# Nanobody variants against a UPF0033 domain-containing protein

The target is a UPF0033 domain-containing protein from the Terrabacteria group.

Target sequence: MAEVDVRGFSCPVPLMRTKKALESDPEKITVLVDSGTAKANVVNLLKDSSYQVTVEETAEGWTITGTKS

Starting nanobody, numbered sequentially rather than by an antibody scheme: EVQLLESGGGEVQPGGSLRLSCAASGFSVSGYTMSWYRQAPGKQREWVSIIFSSGSTFYAESVKGRFTISRDNAKNTLYLQMSSLRAEDTAVYYCARAELLDEGSDDGVKVYWGQGTLVTVKP

Computed backbone of the complex, before any changes:
Amino acid sequence: MAEVDVRGFSCPVPLMRTKKALESDPEKITVLVDSGTAKANVVNLLKDSSYQVTVEETAEGWTITGTKS
Amino acid sequence: EVQLLESGGGEVQPGGSLRLSCAASGFSVSGYTMSWYRQAPGKQREWVSIIFSSGSTFYAESVKGRFTISRDNAKNTLYLQMSSLRAEDTAVYYCARAELLDEGSDDGVKVYWGQGTLVTVKP
């Protein structure tokens, strides 16, 4: 399981941090973001990496969860 | 020594197309994360596009569907193909190599910048 907190960072940092976390090929990855642009790009990155993606809205942004099917 | 040299900027009419090039030296573009940024007059530099060493590409929302980042590993060159250009795309465009700084708890980015190439989209 991997957890990536990238709230407070502007693009492309959320993508870069998430991409690095994916190097360990985790069964589950959770990414915290606070902008719509970061949310959209991270969701696409996880889908392109063959994860099943769910998104929960939070008070400060979104929690994006990727799980392998 | 890392060097990045942009070219291909110029004046273009709205709706037009332009291809920017970035010749890299001191490293192989295929092994690194490469990006384009831009800075319009009076505004902060903003991220435009990224290509990871894997070949995966991502875009800022404002350019998605209009711009394409690519590279030619044999020529060691990064490209930005721009189409459907608008006045708001007028900016100095910068080629960049970006690396995560992995030391300490504060994860920053080290950026190697080119000198920039000006793109002017006529009003």

All structures and binding outcomes here are computed predictions, with no measurements behind them.

## CDR2 position 52 and CDR3 position 109

The starting nanobody is the initial template, meaning the best design so far. The first candidate carries F52->Y in CDR2, where the phenylalanine rests against target L15, M16 and K19. Per the model, this mutation probably lowers affinity sharply. Y52 keeps only K19, and binder I50, S54 and A98 lose their respective contacts with target P12, K19 and M16. The added hydroxyl seems to fit poorly against this largely nonpolar helical surface.

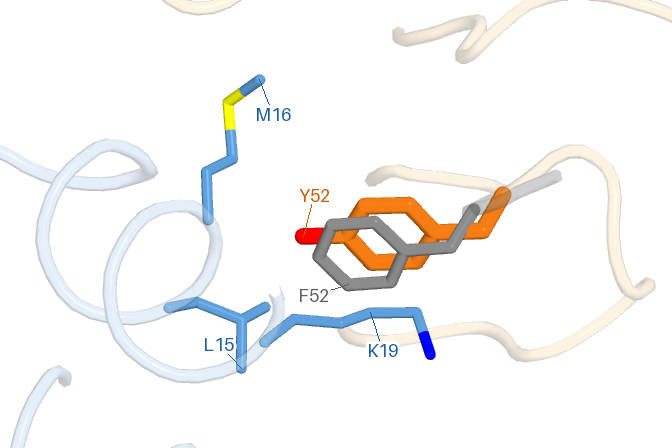
Binder mutation F52->Y, with the old side chain in gray, the new one in orange, and target L15, M16 and K19 in blue. The close-ups each come from a single predicted structure, whose polar contacts are dashed; the discussion ignores those that don't recur across predictions.

F52->M replaces the same ring with a flexible thioether chain. As modeled, it appears to impair binding. M52 reaches target L15 and K19 but not M16, and the hydrogen bond from binder S54 to K19 disappears. Methionine is nonpolar but probably lacks the flat face needed to span this patch.

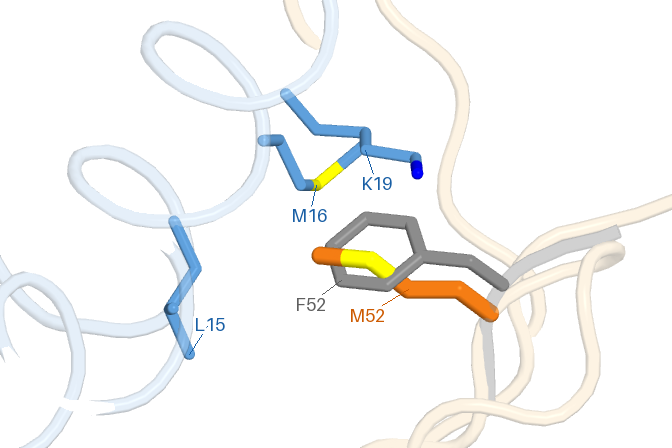
Binder mutation F52->M beside target L15, M16 and K19.

In CDR3, V109->W enlarges a valine that only grazes target V13. The prediction is that it weakens binding. W109 lies against target P12, V13 and M16, so lost contact does not explain the result. The indole may be too bulky to sit there comfortably.

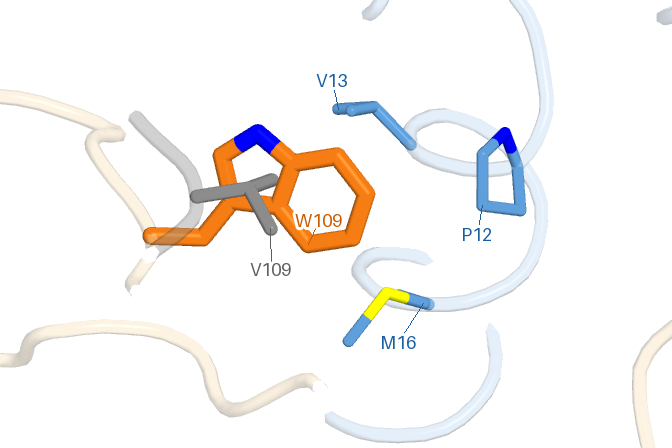
Binder mutation V109->W with target P12, V13 and M16.

F52->L puts a branched aliphatic chain in place of the ring that covers target L15, M16 and K19. This variant is predicted to be affinity-lowering. L52 retains only K19, and the polar links from binder S54, D102 and D107 to target K19, K20 and R17, respectively, are lost. Tyrosine, methionine and leucine all give up M16, suggesting that the shape of phenylalanine matters as well as its hydrophobicity.

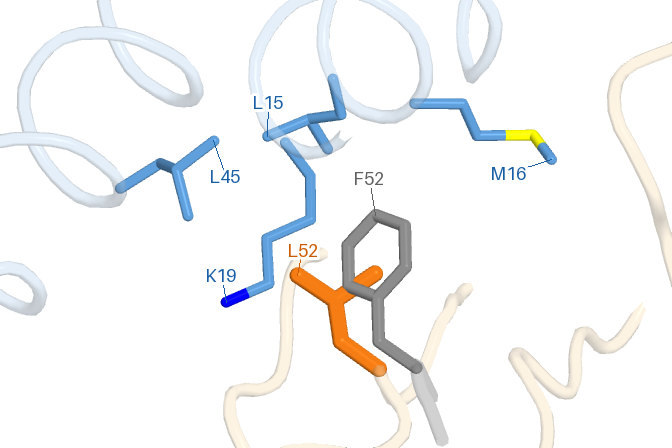
Binder mutation F52->L near target L15, M16, K19 and L45.

## CDR2 position 58 and the CDR3 loop

F58->V shrinks a CDR2 residue that lies across target L15, N41, N44 and L45. The model indicates that affinity probably drops. V58 meets only L15 and N41, while the binder's D102 salt bridge to target K20 and D107 backbone hydrogen bond to target R17 disappear. Those distant losses may contribute, or a β-branched side chain may sit awkwardly here.

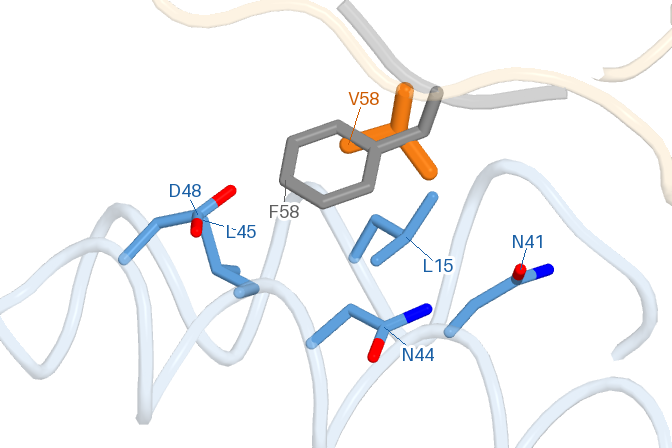
Binder mutation F58->V with target L15, N41, N44, L45 and D48.

V109->L adds one carbon to the CDR3 valine that skims target V13. In the model it appears to enhance binding, and this candidate becomes the template. L109 settles against target V13 and M16, although binder D102 loses its salt bridge to target K20. Leucine plausibly reaches the nonpolar surface without the bulk of tryptophan, outweighing the lost charge pair.

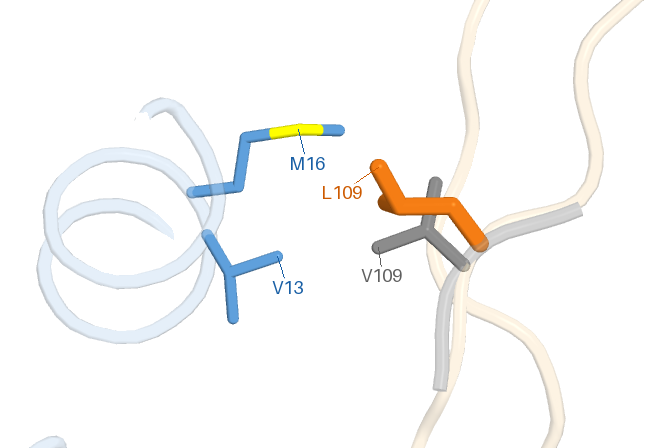
Binder mutation V109->L beside target V13 and M16.

On the L109 template, F58->L exchanges the ring contacting target L15, N41, N44 and L45 for a smaller hydrophobic group. The computed effect is weaker binding. L58 keeps all of these but N44, and binder L109 gains target P12. These modest shifts do not clearly explain the decline, though a branched chain may again fit poorly.

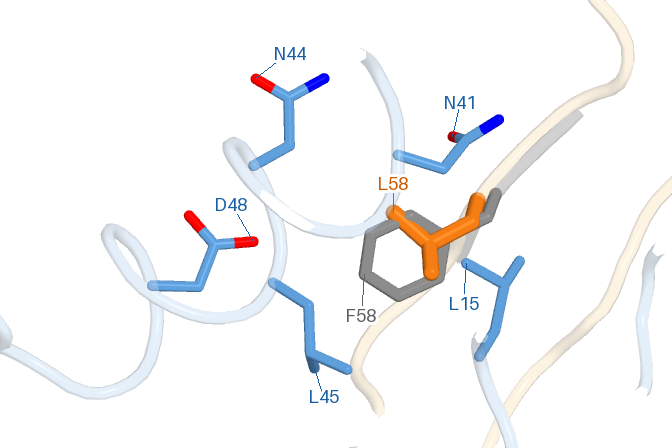
Binder mutation F58->L among target L15, N41, N44, L45 and D48.

D107->S removes a negative charge from a CDR3 residue that now only brushes target F9 and R17. The variant is predicted to be roughly affinity-preserving, and the template keeps D107. S107 has just a marginal contact with F9, and the result suggests that the carboxylate contributes little.

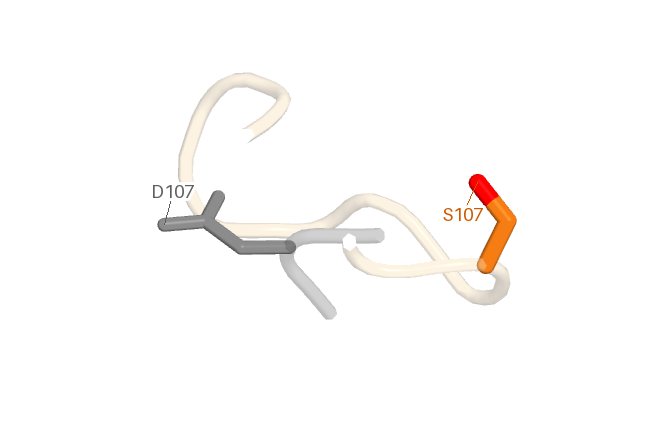
Binder mutation D107->S, with the old binder laid onto the new pose and no target residue close enough to draw.

F58->G removes the side chain facing target L15, N41, N44 and L45 altogether. Per the model, it probably boosts affinity, and G58 joins L109 in the template. Glycine makes only faint contact with L15 and N41, so direct packing cannot account for the gain. The extra room or backbone freedom may let the nanobody seat better, a benefit that valine and leucine would not provide.

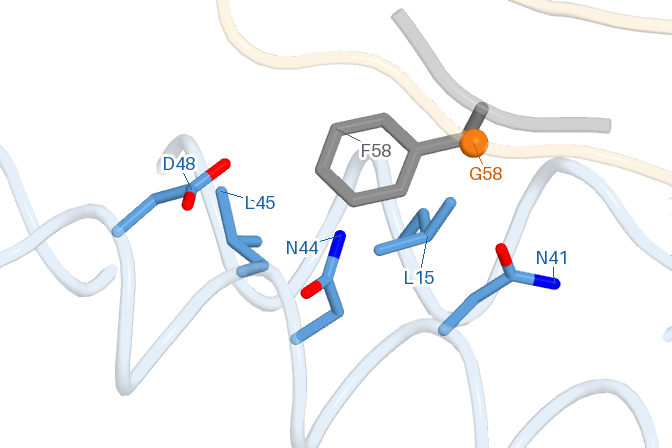
Binder mutation F58->G with target L15, N41, N44, L45 and D48.

## CDR2 positions 56 and 58 and the CDR3 contacts

The next candidate combines S56->K, G58->M and D106->T. In the template, S56 lightly touches target L45 and D48, G58 grazes target L15 and N41, and D106 leans on target F9 with a backbone hydrogen bond to target R17. Modeled together, the mutations appear to impair binding severely. K56 forms a salt bridge with D48, M58 contacts target L15, N44 and L45, and binder W47 gains L15. However, T106 merely brushes F9, and binder Y59 loses its backbone hydrogen bond to N41. Refilling position 58 may displace the adjacent backbone, but no single mutation can be blamed.

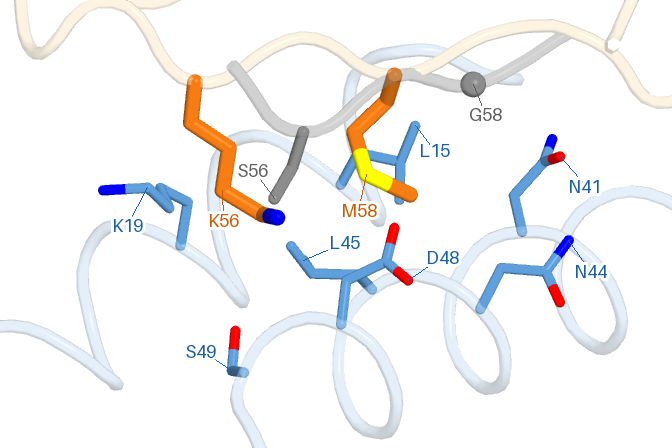
Binder mutations G58->M and S56->K with target L15, K19, N41, N44, L45, D48 and S49.

L109->W enlarges a leucine that, in this template, sits against target P12, V13 and M16. The prediction is weaker binding. W109 contacts the same residues, and binder W47 gains target L15, so the contacts offer no clear cause. As with V109->W, excess bulk is a plausible one.

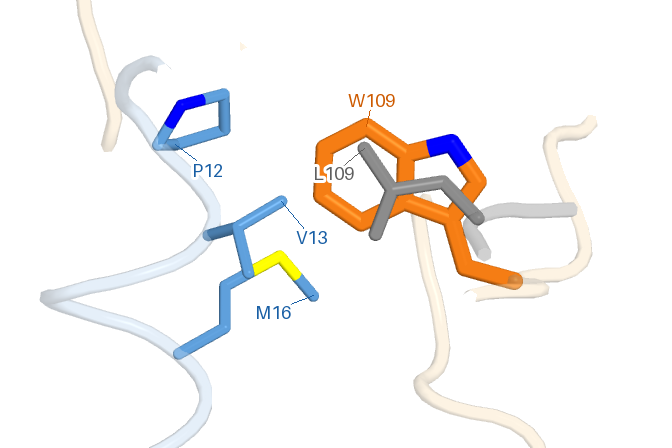
Binder mutation L109->W beside target P12, V13 and M16.

S105->Q lengthens a CDR3 residue that makes a backbone hydrogen bond to target R17. This variant is computed to be about affinity-neutral and is not carried forward. Q105 loses the bond and stays only loosely in touch with R17, which suggests that the interaction is dispensable.

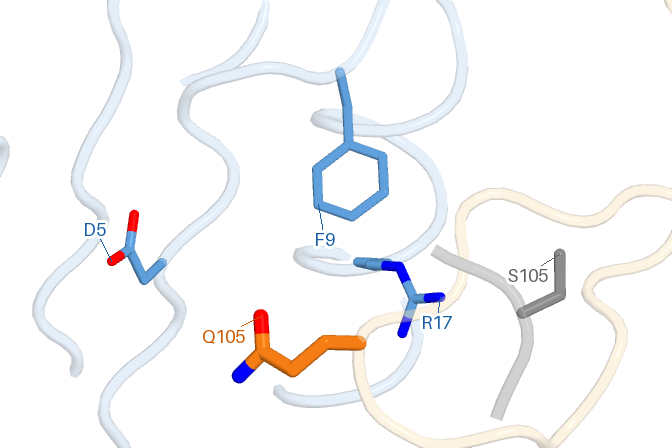
Binder mutation S105->Q near target D5, F9 and R17, with the old binder laid onto the new pose.

Another candidate combines S56->N, A98->L and D106->E. Beforehand, S56 skims target L45 and D48, A98 in CDR3 contacts target M16, and D106 engages target F9 and R17. According to the model, the combination probably raises affinity, and all three mutations enter the template. N56 rests against L45, L98 remains on M16, and E106 has no stable target contact. A closer fit at L45 or more nonpolar surface against M16 could be responsible, but the individual effects are not separated.

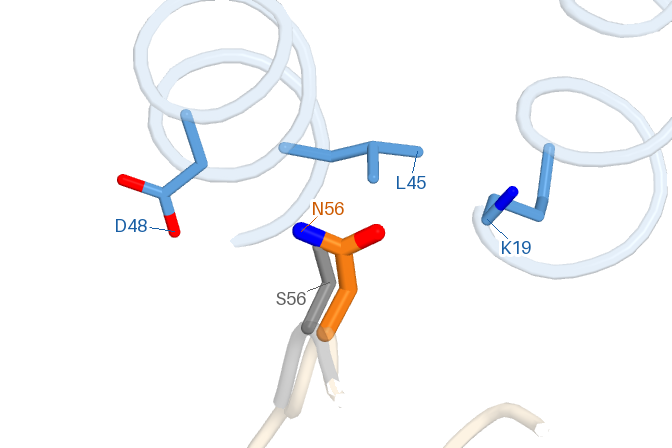
Binder mutation S56->N with target K19, L45 and D48.

## CDR3 positions 107 and 109 and CDR2 positions 56 to 59

D107->I places a hydrophobic chain where the aspartate now makes glancing contact with target F9, S10 and V13. As modeled, it appears to leave binding essentially unaffected, and D107 stays. I107 lies against target F9 and R17. With serine also neutral, this part of the loop seems tolerant and peripheral.

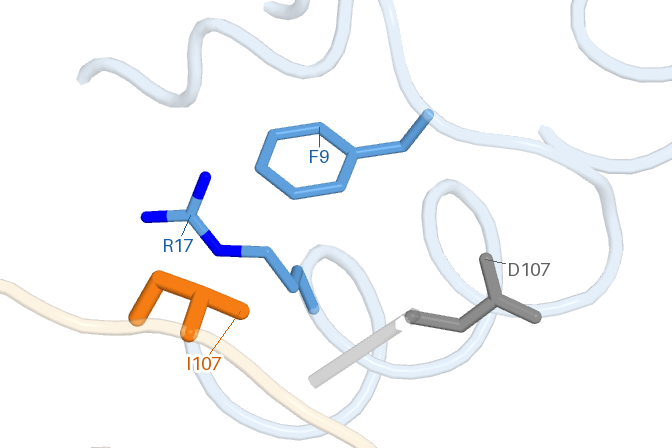
Binder mutation D107->I near target F9 and R17, with the old binder laid onto the new pose.

N56->Y substitutes an aromatic ring for the small amide resting on target L45. The computed result is weaker binding. Y56 contacts target K19, L45 and D48 and hydrogen-bonds to D48 and the L45 backbone, while binder S54 regains its bond to K19. These richer contacts do not explain the decline. Burying polar groups or accommodating the ring may cost more than the bonds return.

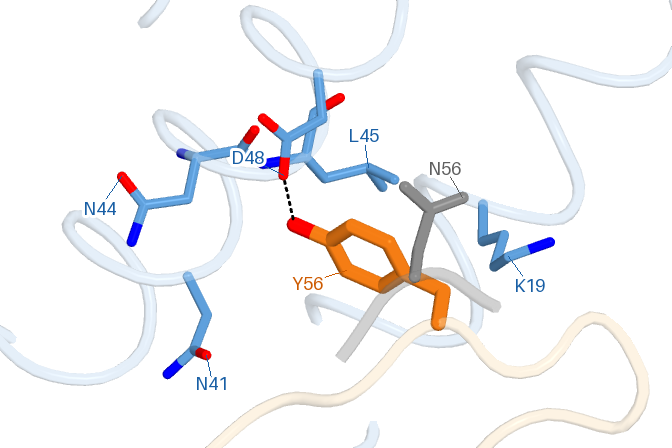
Binder mutation N56->Y among target K19, N41, N44, L45 and D48.

G58->I, Y59->W and D107->K are introduced together. In the template, G58 grazes target L15 and N41, Y59 makes a backbone hydrogen bond to N41, and D107 brushes target F9, S10 and V13. The variant is predicted to be strongly affinity-lowering. I58 presses against target L15, N41, N44 and L45, W59 loses the hydrogen bond, and K107 only skims F9 and V13. Binder T33 gains target M16 and binder W47 gains L15 and N41, while binder N56 loses L45. The binder may be shifting, as both combinations that refill position 58 lose the N41 bond, although neither isolates the cause.

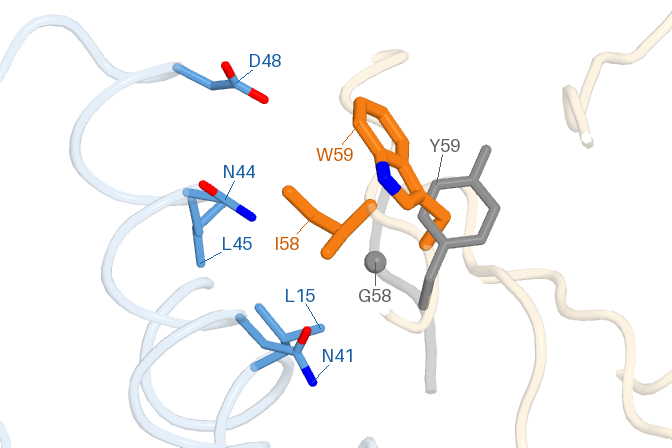
Binder mutations G58->I and Y59->W with target L15, N41, N44, L45 and D48.

L109->F puts a rigid ring in place of the leucine that now contacts target V13 and M16. Per the model, it probably lowers affinity. F109 keeps those contacts and adds target P12. As with tryptophan, the wider reach brings no predicted benefit, perhaps because a smaller, aliphatic chain conforms better to this surface.

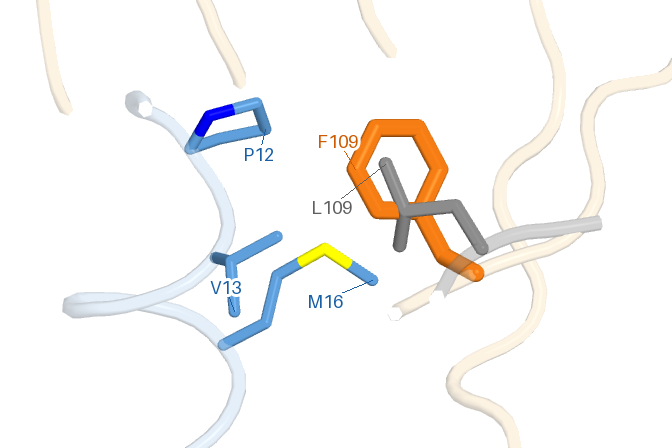
Binder mutation L109->F beside target P12, V13 and M16.

## The interface as a whole

The best design carries S56->N, F58->G, A98->L, D106->E and V109->L. It is predicted to bind far better than the starting nanobody, and its interface is modeled with confidence.

Final sequence: EVQLLESGGGEVQPGGSLRLSCAASGFSVSGYTMSWYRQAPGKQREWVSIIFSSGNTGYAESVKGRFTISRDNAKNTLYLQMSSLRAEDTAVYYCARLELLDEGSEDGLKVYWGQGTLVTVKP

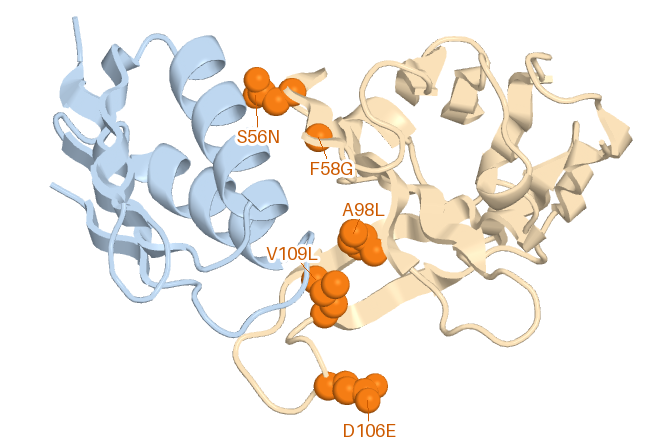
The final complex, with the target in pale blue, the binder in pale orange, and side chains that differ from the start as orange spheres.

The predictions favor a well-fitted nonpolar surface over target P12, V13, L15 and especially M16. Binder I50, F52, L98, L100 and L109 all converge on M16, with L100 extending to target R17 and K20, while framework residue W47 covers target C11 and P12. Among the residues tried, position 52 does best with phenylalanine and position 109 with leucine.

Opposite target N41 and L45, the predictions favor glycine at binder position 58 and an intact backbone hydrogen bond from binder Y59. The binder's N56, L98 and E106 are supported only as a set, and single mutations at its positions 105 and 107 make little predicted difference.

The modeled results argue against replacing binder F52, placing aromatic rings at 109 or tyrosine at 56, and filling 58 with a medium-sized hydrophobic chain. Added contacts alone are a poor guide on this target, since several candidates that touch more of it are predicted to bind less well.